Target, a YceI-like lipid/polyisoprenoid-binding domain protein from Gammaproteobacteria: MTIKKLTLIVAAALSFSAAADWSVNSEQSSLNFVSVKNEVVAETHSFKELTGKLTSAGEFSVAIPVMSIDTIIPIRNERILEHVLAAKEYATINAKGKVDSKVLTGLKTGDSVTVDQKLDLTLLTQSQSLTAKVKVTKVSDSQLVVTTVAPIMLDVNKFKLNAGVEKLRELAGLNSISPMVPTTFSLVLVK

Starting binder, a 65-residue minibinder: SEFERALREYLEFFRRYGNLGDLREEFEQLEYYLEKAKKAGSPEEQREYLRKFEEALRYAKRRQQ

The site combined two helical stretches of the target (P74 to R79 and L168 to A172), the strand residues K37, V41 and E43, and loops carrying N38, T71 to I73 and G173 to N175. The binder met it with its second and third helices and the loop leading into helix 2. All structures and binding effects described here, however plausible, were computed and not measured.

The first candidate, R63I in binder helix 3, was predicted to stabilize the complex. The arginine had formed a salt bridge with target E43, but it also lay near the positively charged target K37. Isoleucine still rested against E43, and removing the repulsion may have been worth more than the lost bridge. Elsewhere, binder D22 gained a hydrogen bond to target N38, and binder E26 a salt bridge with target R76. This candidate became the template, the best design so far and the base for further substitutions.

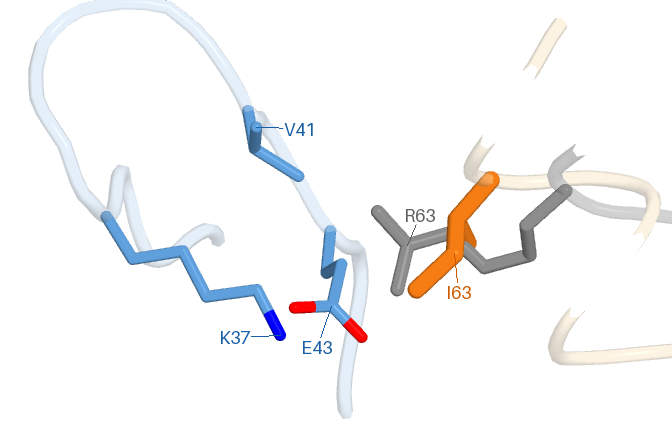
R63I beside target K37, V41 and E43, with the old side chain in gray, the new one in orange and target residues in blue. These views use one predicted model apiece and draw its polar contacts as dashes; only those that persist from model to model count as bonds in the text.

For R24Y, in helix 2, the predicted effect was negative. Tyrosine lay against target A172 as arginine had, and binder Q29 added contact with target I75. These contacts did not explain the decline, and R24 was kept.

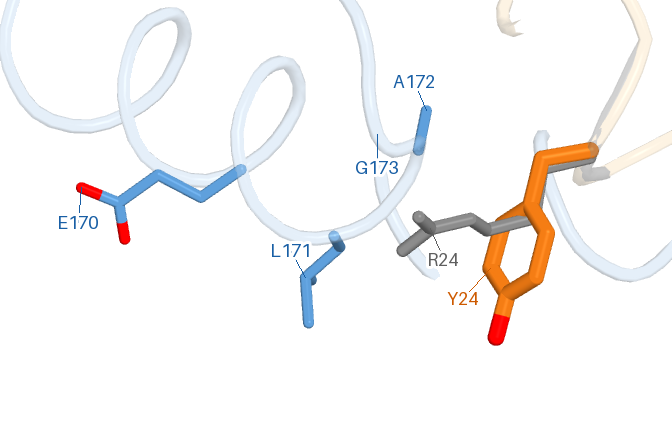
R24Y near target E170, L171, A172 and G173.

G21N, in the loop before helix 2, was predicted to strengthen binding. Glycine had only grazed target N38 and A172 to L174. Asparagine formed hydrogen bonds to target N38, N175 and the backbone of G173. Its short amide can both donate and accept hydrogen bonds, which probably suited the polar groups of these target loops. N21 joined the template.

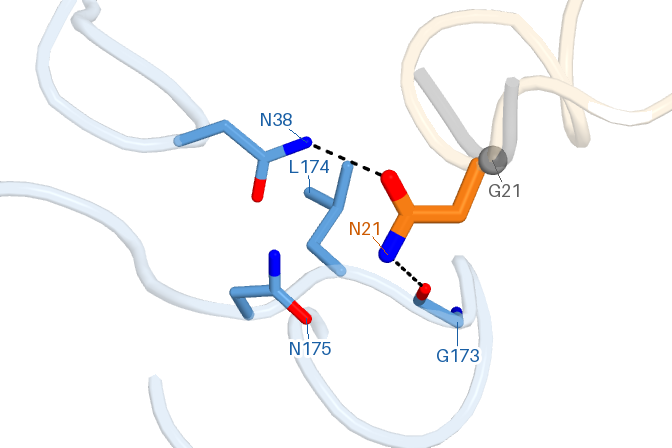
G21N with target N38, G173, L174 and N175.

E2A/K52Q/I63L left predicted binding essentially unchanged. Binder positions 2 and 52, in helices 1 and 3, had no lasting contact with the target before or after, and leucine at 63 leaned on target E43 just as isoleucine had. None of these substitutions was kept.

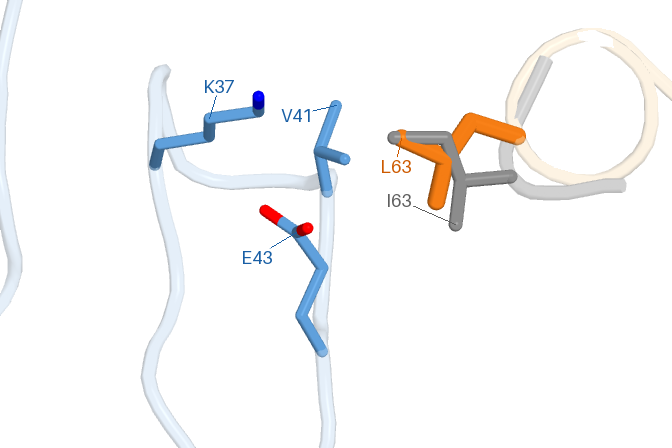
I63L beside target K37, V41 and E43.

N21H was predicted to destabilize the complex. Histidine lost the hydrogen bonds to target N38, N175 and G173, and merely brushed the site, much like the original glycine. Its ring is polar too, but apparently could not place donors and acceptors where the amide had. The template retained N21.

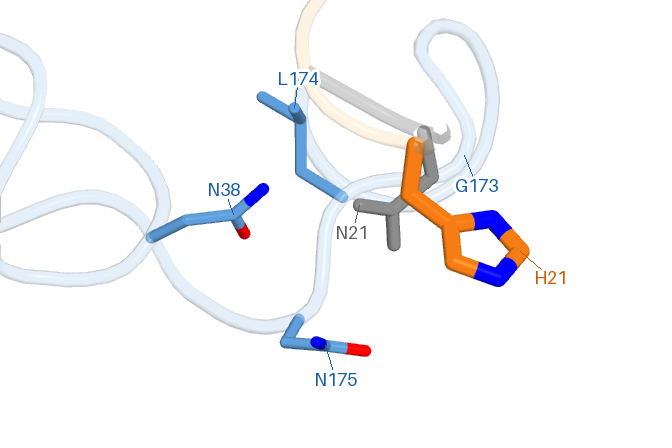
N21H with target N38, G173, L174 and N175.

At the next loop position, D22N had a neutral predicted effect. Both residues hydrogen-bonded to target N38 and, through their own backbone, to target K37. Neither interaction requires a negative charge, which may explain why the amide served equally well. D22 stayed.

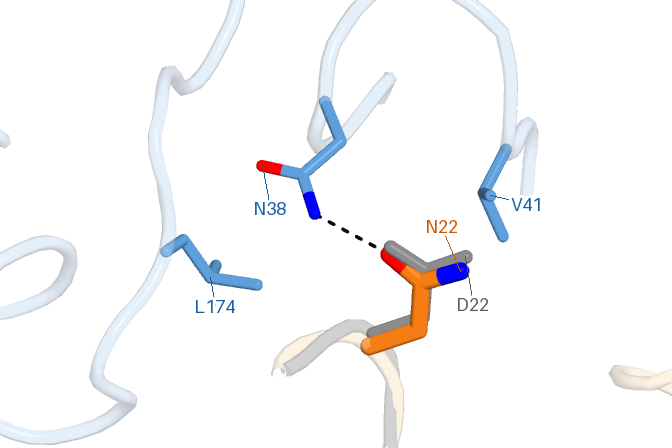
D22N near target N38, V41 and L174.

E25F, in helix 2, was predicted to weaken binding severely. The glutamate had lain against target R76, R79 and A172 and formed a salt bridge with R79. Phenylalanine could not make that bridge, but the candidate yielded no reliable bound structure, so the cause of the decline could not be established. It was set aside.

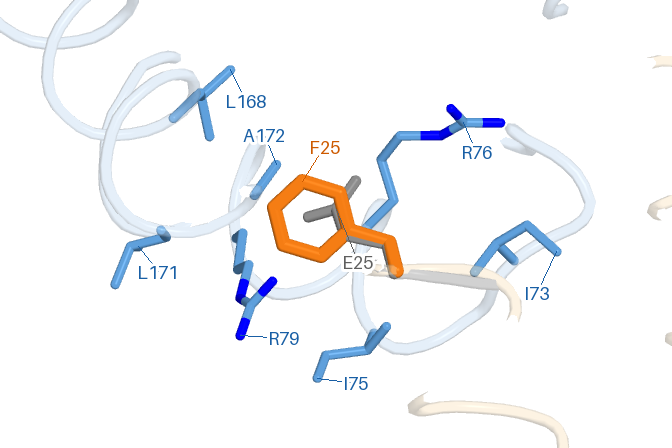
E25F, laid onto the earlier design's pose, among target I73, I75, R76, R79, L168, L171 and A172.

The predicted effect of N21E/E26R/E28M was strongly negative. Here too, the binder's placement was uncertain. In the template, N21 had bonded to the target loops, E26 had paired with target K37 and R76, and E28 had paired with target R79 while touching I75. Removing both helix 2 acids and adding an arginine plausibly clashed with this basic surface, although the cost could not be divided among the substitutions. The template stood.

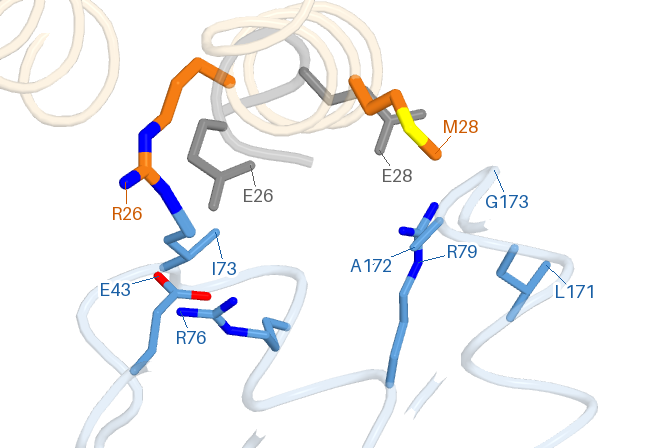
E26R and E28M with target E43, I73, R76, R79, L171, A172 and G173.

N21G/E31R/Y33W was predicted to destabilize the complex greatly. Returning to glycine erased the hydrogen bonds to target N38, N175 and G173. In helix 2, position 31 stayed clear of the target, and tryptophan at 33 skimmed target P74 as tyrosine had. The earlier comparison of glycine with asparagine suggested that N21G accounted for some of the loss, though perhaps not all. Nothing was carried forward.

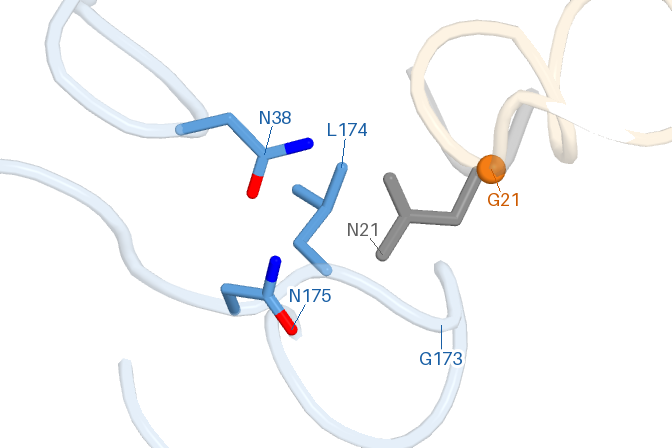
N21G with target N38, G173, L174 and N175.

With D22E/R24K/E26I, binding was predicted to weaken. The longer E22 kept the hydrogen bonds to target K37 and N38 and added packing against K37 and V41. K24 traded contact with target A172 and G173 for a hydrogen bond to the L171 backbone. I26 still touched target I73 and escaped the like charge of E43, but gave up the salt bridges with K37 and R76. Those bridges were a likely source of the loss, though E26I was not tested alone. The template was unchanged.

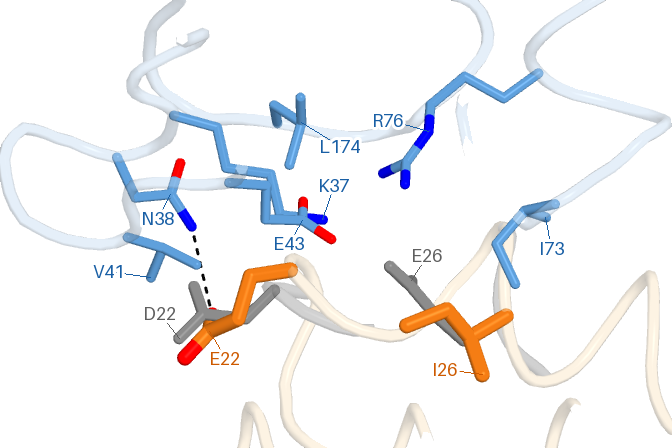
D22E and E26I with target K37, N38, V41, E43, I73, R76 and L174.

E25F/Y32Q/A56V was predicted to stabilize the complex. F25 gave up the salt bridge with target R79 but stayed against R76, R79 and A172 and also reached L168 and L171, a reasonable setting for an aromatic ring. In helix 3, V56 made a hydrophobic contact with target I73 that alanine had lacked. Position 32, in helix 2, had no stable target contact as either residue. Around them, binder D22 exchanged its bond to target N38 for packing on K37, R24 bonded to the L171 backbone, and contact with target I75 passed from binder E28 to Q29.

Since E25F alone had fared so badly, its effect evidently depended on Y32Q, A56V or both. All three entered the template.

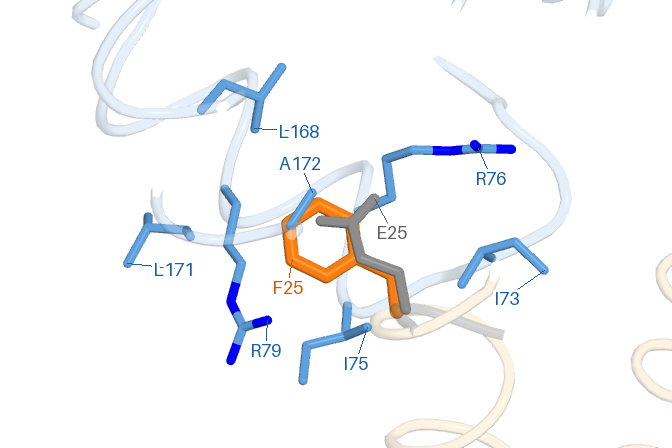
E25F among target I73, I75, R76, R79, L168, L171 and A172.

E55R, in helix 3, made no appreciable difference to predicted binding. Arginine reached target I72, whereas glutamate had made no sustained contact. This extra touch seemed to be worth little, and E55 remained.

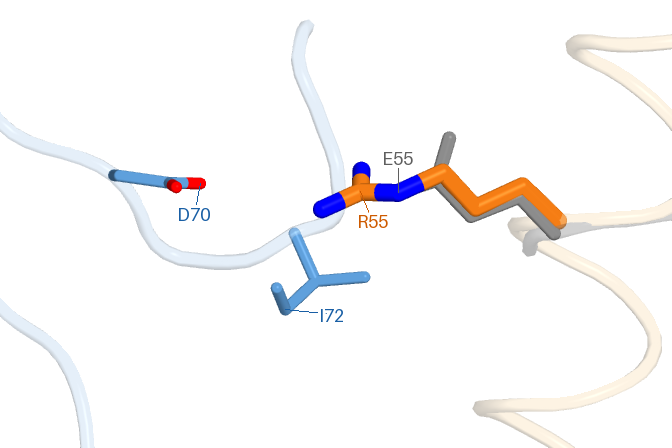
E55R near target D70 and I72.

For E2A/Q29S/I63L, the predicted effect was negative. A2 remained away from the target and L63 stayed on target E43. In helix 2, serine at 29 preserved the hydrogen bond to the target I75 backbone and the contact with P74, but lost glutamine's packing on I73 and I75. Binder F25 and Q32 picked up contact with I75, and Y33 with P74, while the E26 bridge to target R76 and the V56 contact with I73 disappeared. Because E2A and I63L had been part of a neutral candidate, the shorter side chain at 29 was the probable cause. The template kept Q29.

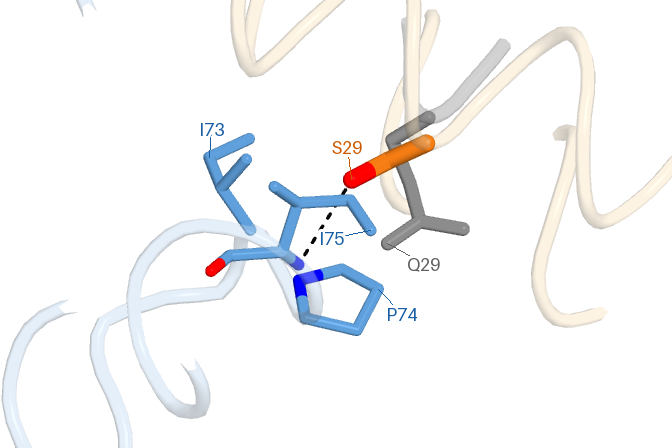
Q29S against target I73, P74 and I75.

D22N, applied to this template, was predicted to neither strengthen nor weaken binding. Asparagine held the backbone hydrogen bond to target K37 but no longer packed against it. The charge at 22 again appeared dispensable, and the substitution was not adopted.

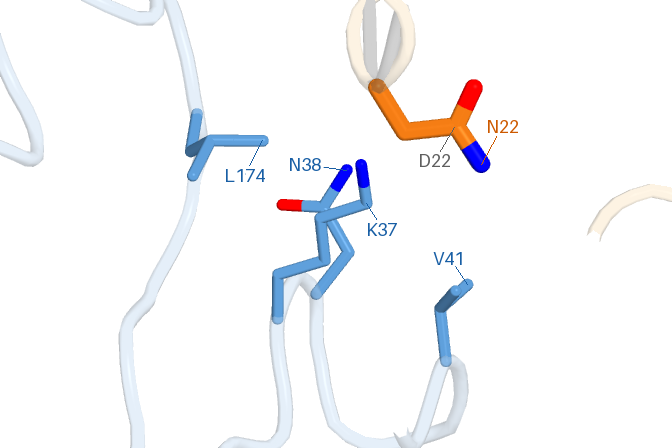
D22N near target K37, N38, V41 and L174.

I63L on its own left the predicted stability of the complex about the same. Either side chain rested on target E43, suggesting that the position of the branch mattered little. I63 was retained.

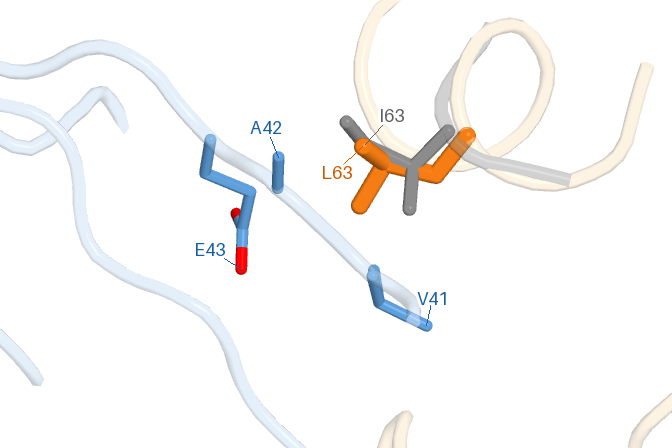
I63L beside target V41, A42 and E43.

The predicted effect of F25Q was neutral. Glutamine lost the ring's contacts with target L168 and L171, but stayed against R76 and A172 and hydrogen-bonded to R79. Binder D22 regained its bond to target N38, R24 touched G173 and E28 touched I75, while the D22 packing on K37 and the R24 bond to L171 were lost. Polar bonding apparently made up for hydrophobic packing, so the earlier gain could not be credited simply to the ring. F25 stayed in the template.

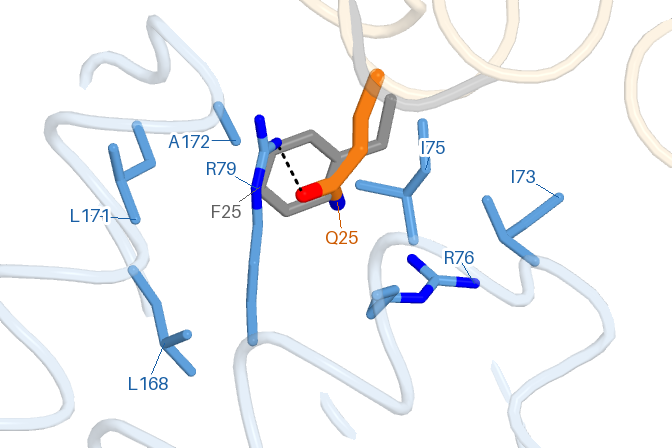
F25Q among target I73, I75, R76, R79, L168, L171 and A172.

The best design overall carried G21N/E25F/Y32Q/A56V/R63I. It was predicted to bind far more strongly than the starting binder, and its interface was modelled with confidence.

Final binder: SEFERALREYLEFFRRYGNLNDLRFEFEQLEQYLEKAKKAGSPEEQREYLRKFEEVLRYAKRIQQ

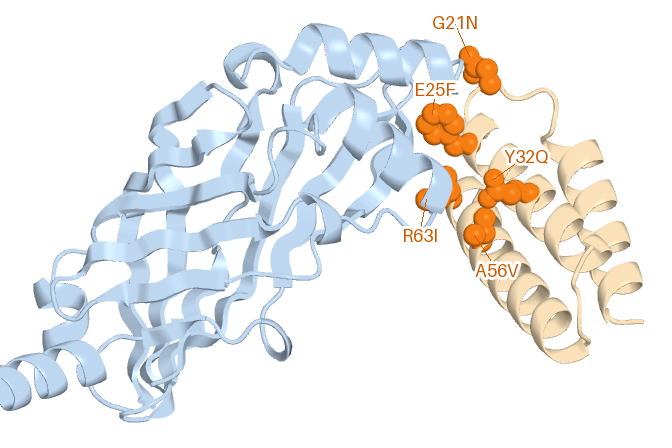
The whole final complex, with the target in pale blue, the binder in pale orange and the side chains that differ from the start as orange spheres.

For this target, the predictions favored asparagine at binder position 21, bonding to target N38, N175 and G173, over glycine or histidine. Position 22 took aspartate or asparagine, its backbone holding target K37, and arginine was preferred to tyrosine at 24. Glutamates at 26 and 28 complemented target K37, R76 and R79. Candidates that removed the acid at 26 were predicted to bind more weakly, though each carried other substitutions.

Around target I72 to I75, the favored design offered a long polar side chain in Q29, a small hydrophobic one in V56, and an aromatic one in Y59, which also hydrogen-bonded to target E43 and was never varied. Position 25 accepted phenylalanine or glutamine when Q32 and V56 were present, and position 63 suited isoleucine or leucine. The predictions argued against arginine at 63 beside target K37, against phenylalanine at 25 without its accompanying substitutions, and, less directly, against shortening Q29 or facing the target's basic patch with a positive charge at 26.